Student: The target is Lipocalin-like domain-containing protein: MKRLRYLIPVLLGVALTSSCLKGNDQPVTPNPEGAFSGEFRLISRKPGQTKIDTAKCNISLSLTQATASYSVGGDTSKIHAASKGLYGINGQGIGFADKSVPATLATTNAPIINGKAHLHGTYLFVYNGSVLQMKTIIGDSLAFEYDLKKIN

The starting minibinder is: SEKRRKARQAMRDFFNNAIQEAKEAGKDRLAHRLESVLEMAENFFASVPEEDLASLFRFLHRLRLLKPHVSKENLDSFMAKVEAIEAMN

Predicted starting complex, target first:
Amino acid sequence: MKRLRYLIPVLLGVALTSSCLKGNDQPVTPNPEGAFSGEFRLISRKPGQTKIDTAKCNISLSLTQATASYSVGGDTSKIHAASKGLYGINGQGIGFADKSVPATLATTNAPIINGKAHLHGTYLFVYNGSVLQMKTIIGDSLAFEYDLKKIN
Amino acid sequence: SEKRRKARQAMRDFFNNAIQEAKEAGKDRLAHRLESVLEMAENFFASVPEEDLASLFRFLHRLRLLKPHVSKENLDSFMAKVEAIEAMN
């Protein structure tokens, strides 16, 4: 018994328009994806001290939307781990699940393990297509900041 | 646009209230970090195209992430304003 197969060709007439045209259909800024690099800052205050300590390093961040995967590279020798795993964006922020974080810390936001911060948990972020900034606050004593730019 | 102006002002009021609450609670380091987040938010508003209100409102809704650091009254009042402004014609 032969099935009737329908091919629905979508013929879209593509009108070439000048790059200077203005229209009402502006693209919404896409979710972050691709390669980024810039500064990570670990902002801390030890108990009993009034001074804020800021430690800095330059990192790279790769976001692969097709597999929902991420990896941190660059300077991961001192204050930031080579975090990698899965990421996602929801109504609360940008979330990361670092595969090296043990199950006992799975719900701990931005854990420090063996002296290194992990990109893990949920971060407030802004992204305009080129600048990606992510921030989280851990109580009164710790803050984690990522100040990154997309690599062309 | 009127939506954008009202949204920006609601955001500023929310952060100013949160910063003042942190200072009154003696949490000066939290207040300083909230000032840093406000600066990021202001720069984001300035960088988003005039017509891209959707990106602004998505960011405003994500400010719920600050719940552990702000009063419930301030956050709830802010979210109600955001929803009302978003619904404007």
């Amino acid at each position: 018994m032969k099935r009737l197969r329908y091919l629905i060709p979508v013929l879209l007439g593509v009108a070439l328009t000048s790059s200077c045209l203005k229209g009402n259909d502006q693209p919404v800024t896409p979710n972050p994806e691709g390669a980024f690099s810039g500064e990570f800052r670990l902002i801390s205050r030890k108990p009993g001290q009034t001074k804020i300590d800021t430690a800095k390093c330059n990192i790279s961040l790769s976001l692969t939307q097709a597999t929902a995967s991420y990896s941190v590279g660059g300077d991961t020798s001192k204050i930031h781990a080579a975090s990698k795993g899965l990421y996602g964006i929801n109504g609360q922020g940008i979330g990361f699940a670092d595969k090296s974080v043990p199950a006992t810390l799975a719900t701990t936001n931005a854990p420090i393990i063996n002296g290194k911060a992990h990109l893990h948990g949920t971060y407030l972020f802004v992204y305009n297509g080129s600048v990606l900034q992510m921030k989280t606050i851990i109580g009164d004593s710790l803050a984690f900041e990522y100040d990154l730019k997309k690599i062309n | 646009s009127e939506k954008r102006r009202k949204a920006r002002q609601a955001m500023r009021d929310f952060f100013n209230n949160a910063i003042q609450e942190a200072k009154e609670a003696g949490k000066d380091r939290l207040a300083h970090r909230l000032e840093s987040v406000l600066e990021m938010a202001e720069n984001f508003f300035a960088s988003v195209p005039e017509e891209d209100l959707a990106s602004l409102f998505r960011f405003l809704h994500r400010l719920r992430l600050l719940k552990p650091h702000v009063s419930k009254e301030n956050l709830d009042s802010f979210m109600a304003k955001v929803e009302a402004i978003e619904a404007m014609n």

Tutor: All structures and binding effects here are computed, and confirming them would take experiments.

Student: Does editing the binder's serine 47 to lysine and leucine 63 to valine weaken binding?

Tutor: Yes, predicted binding is far weaker. Ser47 in helix 2 grazes target Asn128, while Leu63 in helix 3 rests on target Leu124. Shorter valine may lose that hydrophobic contact, but the variant has no reliable bound structure to show it. The start remains the current lead.

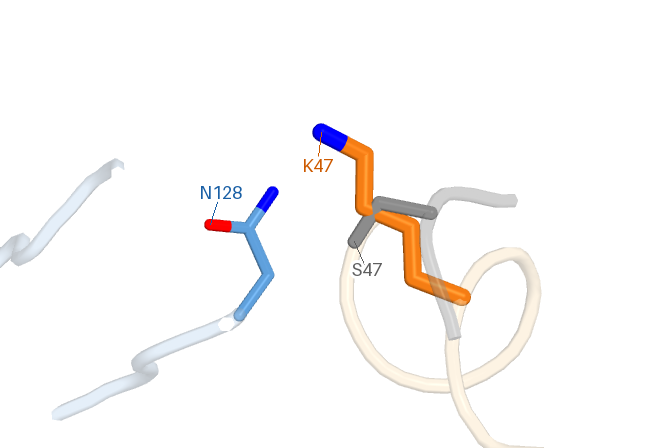
Serine 47 to lysine near target Asn128, with the old side chain gray, the new one orange and the target blue. In every panel, a dashed line is a polar contact in that particular model; some don't hold up in repeat predictions, and the text doesn't count them.

Student: With arginine 33 to lysine and leucine 65 to phenylalanine, would the binder hold on more firmly?

Tutor: No, far less firmly, by prediction. Arg33 in helix 2 forms a salt bridge with target Asp140 and hydrogen bonds to that loop's backbone. Leu65 in helix 3 lies against target Thr122 and Leu124. Lysine offers fewer hydrogen bonds and phenylalanine needs more room, so either could be responsible.

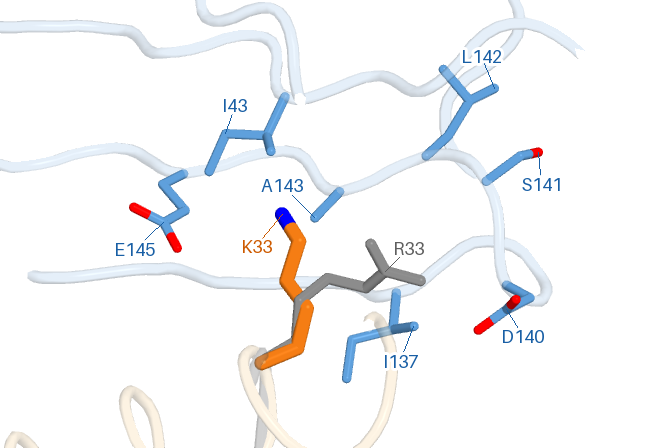
Arginine 33 to lysine, overlaid on the earlier pose near target Ile137, Asp140 and Ala143.

Student: Assume arginine 33 to lysine, glutamate 51 to isoleucine and leucine 65 to glutamate. Is binding predicted to drop?

Tutor: Yes, it is predicted to drop steeply. Glu51, in a binder loop, only skims target Gln26. Glutamate at 65 would put a charge against the target's hydrophobic Leu124, a plausible cost, though no edit is isolated.

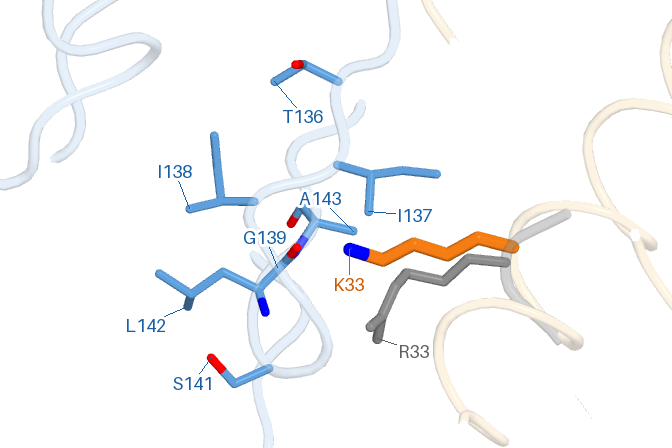
Arginine 33 to lysine, overlaid near target Ile137, Gly139 and Ala143.

Student: Do arginine 29 to alanine, glutamate 51 to tyrosine and alanine 54 to leucine improve the fit?

Tutor: No, modelled binding worsens greatly. Arg29 in helix 2 leans on target Arg45 despite their like charges, so alanine would remove packing along with repulsion. Binder Glu51 and Ala54 scarcely reach target Gln26 and Val28, and where their larger replacements sit is uncertain.

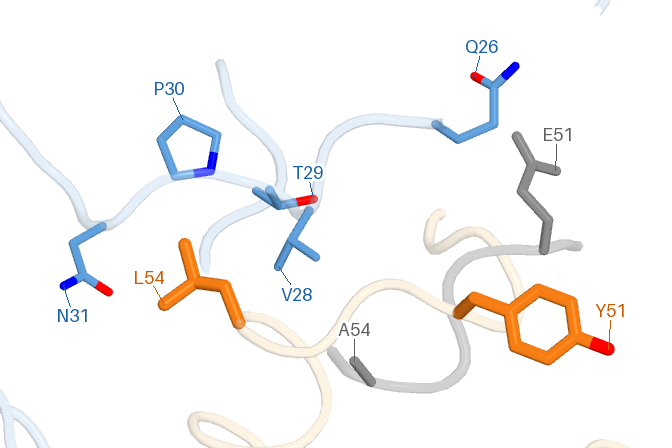
Alanine 54 to leucine and glutamate 51 to tyrosine, overlaid near target Gln26, Val28 and Thr29.

Student: Would lysine 27 to arginine with proline 49 to valine bind better or worse than the current lead?

Tutor: Far better in the prediction, and both loop edits carry forward. Lys27 only brushes target Asp140, whereas Arg27 forms a salt bridge with it, although binder Arg33 loses its hydrogen bond to that residue's backbone. Position 49 has no steady target contact before or after, but replacing proline could alter the loop's shape.

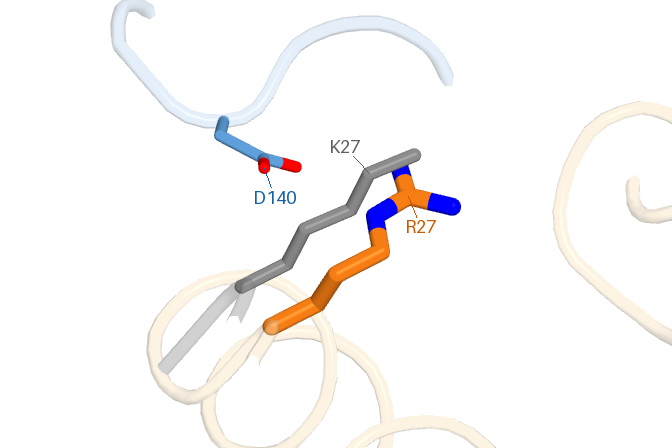
Lysine 27 to arginine beside target Asp140.

Student: Do phenylalanine 44 to tyrosine, arginine 58 to leucine and leucine 63 to histidine weaken this new lead?

Tutor: Yes, computed binding is much weaker. Phe44 in helix 2 covers target Val126, Tyr127 and Asn128. Arg58 in helix 3 donates a hydrogen bond to the backbone of target Thr29, which a leucine side chain cannot do. Histidine at 63 would also bring polarity against target Leu124.

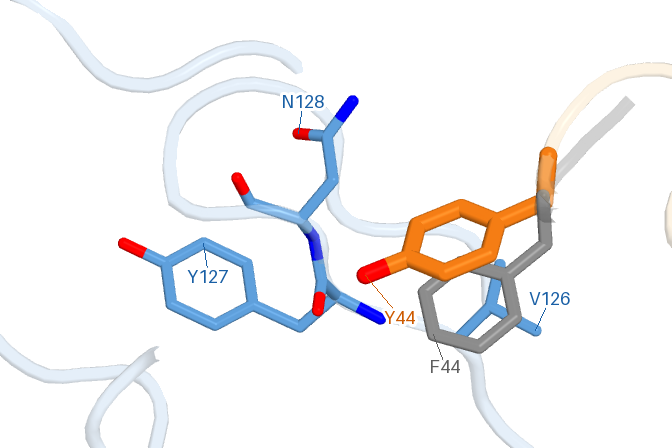
Phenylalanine 44 to tyrosine, overlaid near target Val126, Tyr127 and Asn128.

Student: Would arginine 62 to leucine and leucine 65 to glutamine give a firmer hold?

Tutor: No, the predicted hold is far looser. In helix 3, Leu62 keeps arginine's contact with target Phe125 but trades Gln92 for the flanking glycines. Gln65 hydrogen bonds to the backbone of target Gln92 and still meets Leu124, but leaves Thr122. The binder shifts, and its Arg29 loses target Ile52. The new bond apparently cannot repay the disturbed packing.

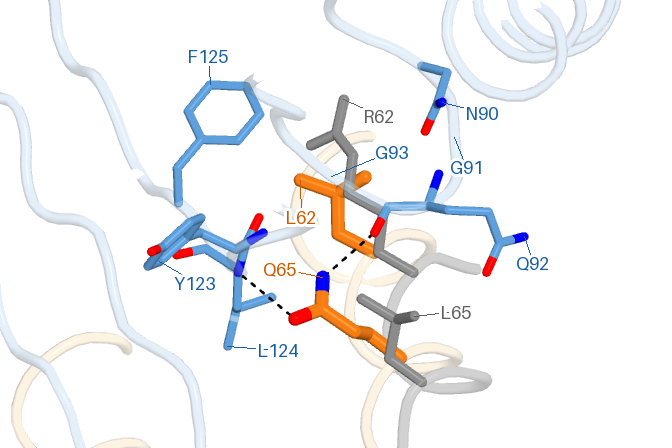
Arginine 62 to leucine and leucine 65 to glutamine near target Gln92, Leu124 and Phe125.

Student: Suppose we change arginine 27 to lysine and phenylalanine 44 to tyrosine. Does binding drop?

Tutor: No, it is predicted to stay about level, and the current lead stands. Tyr44 keeps phenylalanine's contacts, which suggests the earlier Tyr44 variant suffers from its other edits. Lys27 gives up the salt bridge to target Asp140, so either tyrosine compensates or that bridge alone doesn't explain the gain from Arg27 and Val49.

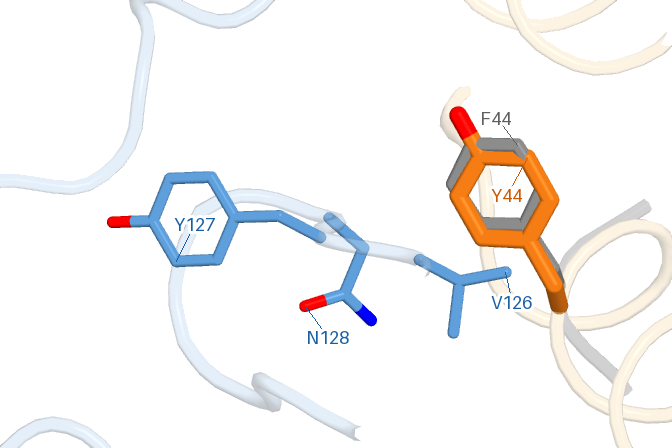
Phenylalanine 44 to tyrosine beside target Val126, Tyr127 and Asn128.

Student: Do leucine 30 to arginine and phenylalanine 59 to isoleucine improve complementarity?

Tutor: No, predicted binding worsens sharply. Leu30 in helix 2 is only just in reach of target Asp140. Phe59 in helix 3 sits on target Leu124 and Val126, a hydrophobic strand surface that isoleucine may cover less well than a ring.

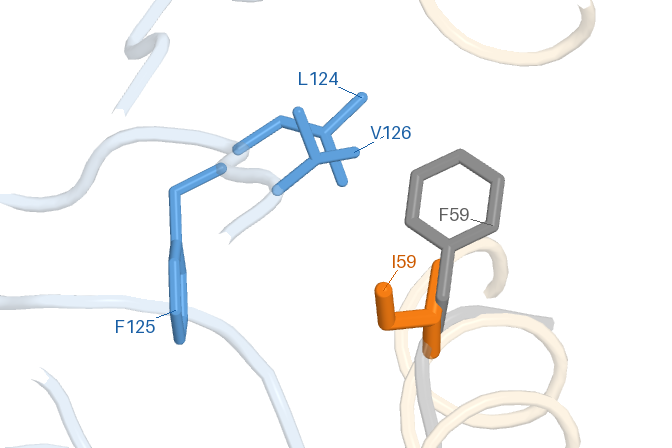
Phenylalanine 59 to isoleucine, overlaid near target Leu124, Phe125 and Val126.

Student: Is phenylalanine 59 to isoleucine with glutamate 51 to lysine better or worse than the current lead?

Tutor: Far worse, as modelled. Binder Glu51 merely skirts target Gln26 and Pro27. Both Ile59 variants fare badly, which points toward the lost ring, though neither tests it alone.

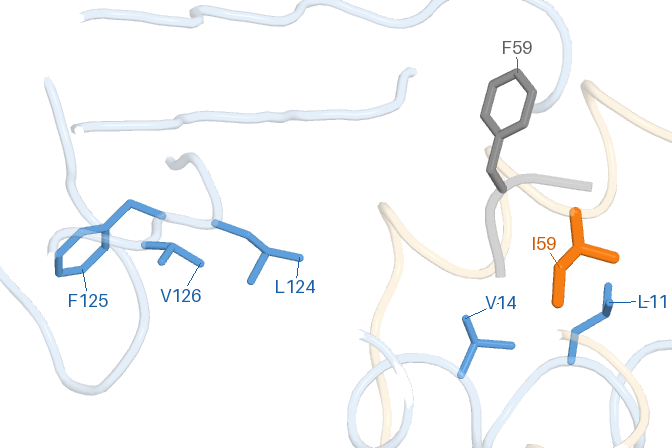
Phenylalanine 59 to isoleucine with target Leu124, Phe125 and Val126.

Student: Do serine 55 to asparagine and leucine 66 to isoleucine make a weaker binder?

Tutor: Yes, a far weaker one is predicted. These helix 3 residues make only glancing contact with target Thr29 and Ile137, so the contacts don't explain the loss.

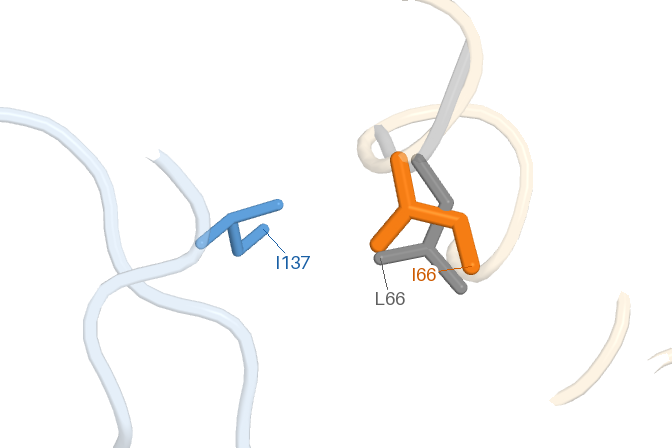
Leucine 66 to isoleucine, overlaid near target Ile137.

Student: With arginine 27 to glutamine and arginine 62 to histidine, would the grip be firmer?

Tutor: No, it is expected to be much weaker. Neutral glutamine cannot form the salt bridge to target Asp140, but the Lys27 variant with Tyr44 manages without it. Suspicion therefore leans toward histidine, which may not span target Gln92 and Phe125 as arginine does.

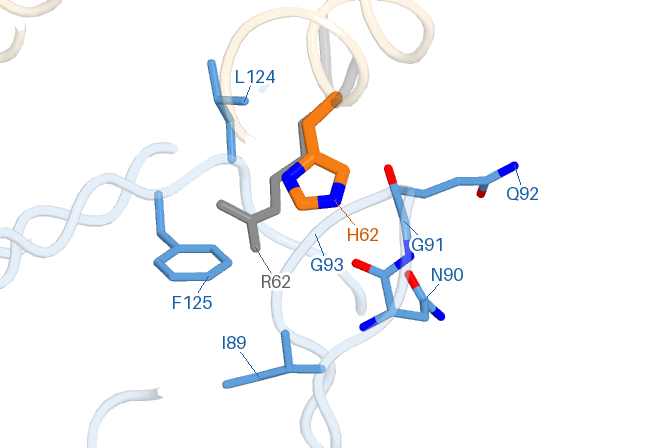
Arginine 62 to histidine, overlaid near target Gln92 and Phe125.

Student: Assume arginine 62 to threonine, leucine 65 to tyrosine and histidine 69 to serine. Does binding fall?

Tutor: Yes, a large fall is predicted. His69 in helix 3 touches target Ile137 and hydrogen bonds to its backbone. Serine there and threonine at 62 may be too short for the old contacts, while tyrosine may crowd target Leu124.

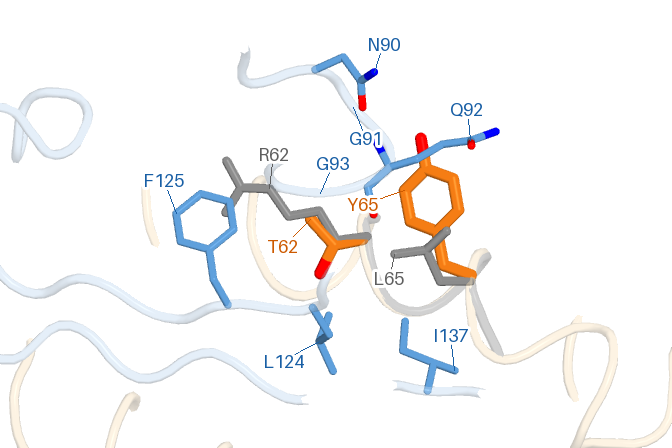
Arginine 62 to threonine and leucine 65 to tyrosine, overlaid near target Gln92, Leu124 and Phe125.

Student: Do arginine 62 to tyrosine and leucine 65 to phenylalanine improve the interface?

Tutor: No, computed binding is far worse, with no dependable placement on the target. The surface around target Gln92, Leu124 and Phe125 may suit flexible arginine and leucine better than rigid rings.

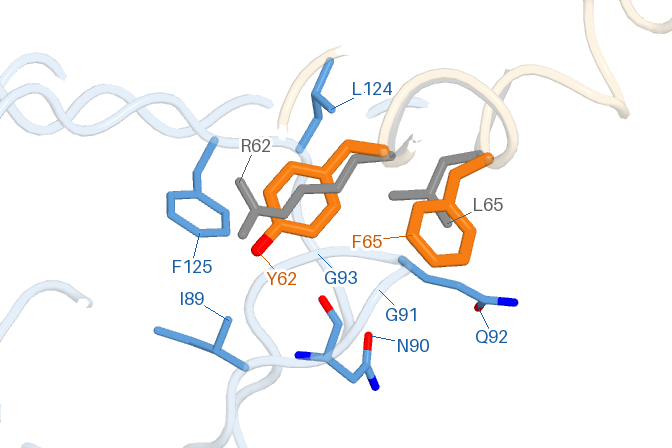
Arginine 62 to tyrosine and leucine 65 to phenylalanine, overlaid near target Gln92, Leu124 and Phe125.

Student: Would arginine 33 to leucine, glutamate 51 to methionine and arginine 62 to methionine bind better or worse?

Tutor: Much worse, by prediction. Leu33 keeps target Ala143 and adds Ile137, Met51 stays peripheral, and Met62 keeps target Phe125 while exchanging Gln92 for Gly93 and Leu124. Other contacts form elsewhere, but binder Met40 loses target Leu124, and binder Phe44 and Ser47 lose target Asn128. Those losses may outweigh the gains.

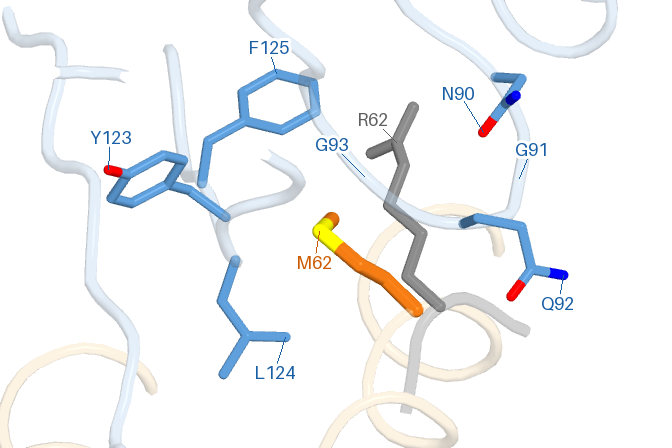
Arginine 62 to methionine near target Gly93, Leu124 and Phe125.

Student: Do phenylalanine 59 to aspartate, histidine 61 to phenylalanine and leucine 66 to isoleucine weaken binding?

Tutor: Yes, predicted binding is far weaker. Binder His61 and Leu66 hardly meet target Gly91 and Ile137. Aspartate would replace a ring with a charge against target Leu124 and Val126, probably a costly burial, although Ile66 also appears in another poor variant.

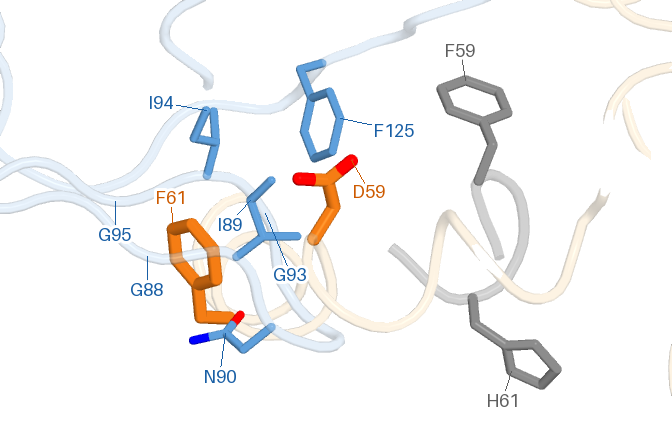
Phenylalanine 59 to aspartate and histidine 61 to phenylalanine, overlaid near target Asn90, Gly93 and Phe125.

Student: With arginine 29 to phenylalanine, arginine 33 to phenylalanine and histidine 69 to lysine, would the binder hold more firmly?

Tutor: Yes, far more firmly in the prediction, making this the current lead. Phe29 gives up a hydrogen bond to the backbone of target Thr50, but removes the like charge beside Arg45 and spreads onto Ile43, Ile137, Leu142 and Ala143. Where Arg33 rests only on target Ala143, Phe33 also reaches Lys135, Thr136 and Ile137. Lys69 stays against target Ile137, with the backbone hydrogen bond moving to Gly139. Covering these largely hydrophobic strands probably helps, but the edits share the credit.

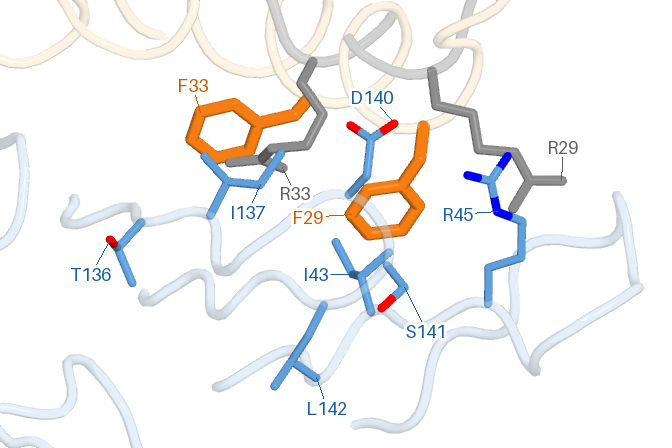
Arginines 29 and 33 to phenylalanine near target Ile43, Arg45 and Ile137.

Student: Which variant is best overall?

Tutor: That one, predicted to bind far better than the start. It carries Arg27, Phe29, Phe33, Val49 and Lys69: SEKRRKARQAMRDFFNNAIQEAKEAGRDFLAHFLESVLEMAENFFASVVEEDLASLFRFLHRLRLLKPKVSKENLDSFMAKVEAIEAMN

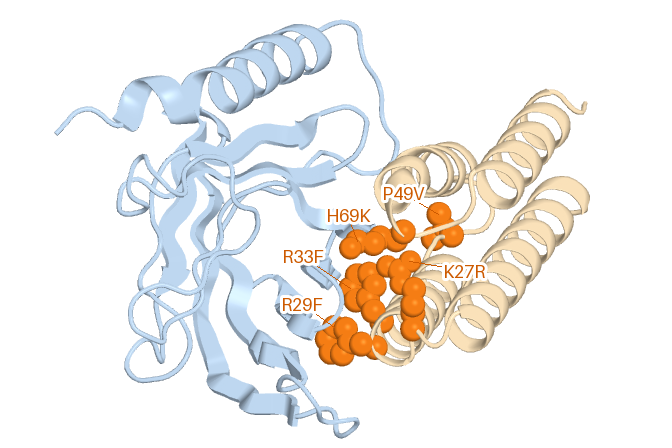
The final complex, with the target pale blue, the binder pale orange and side chains that differ from the start as orange spheres.

Student: What does this target want from a binder?

Tutor: The predictions favor hydrophobic cover on two patches. Aromatic rings at binder positions 29 and 33 lie around target Ile137 and Ala143, while binder Met40, Phe44, Phe59, Leu63 and Leu65 cover the stretch around target Leu124 and Val126. Tyrosine appears tolerated at 44, and long Arg62 spans target Gln92 and Phe125.

Polar contacts complete the interface: binder Arg27 with target Asp140, Ser36 with target Lys135 and Glu145, Ser47 with target Asn128, Asp52 with target Thr29, and Lys69 with target Gly139.

Since the edits come in groups, the cautions are tentative. The predictions favor avoiding smaller or polar residues at 59 and 63, polar or aromatic ones at 65, and replacements for Arg62.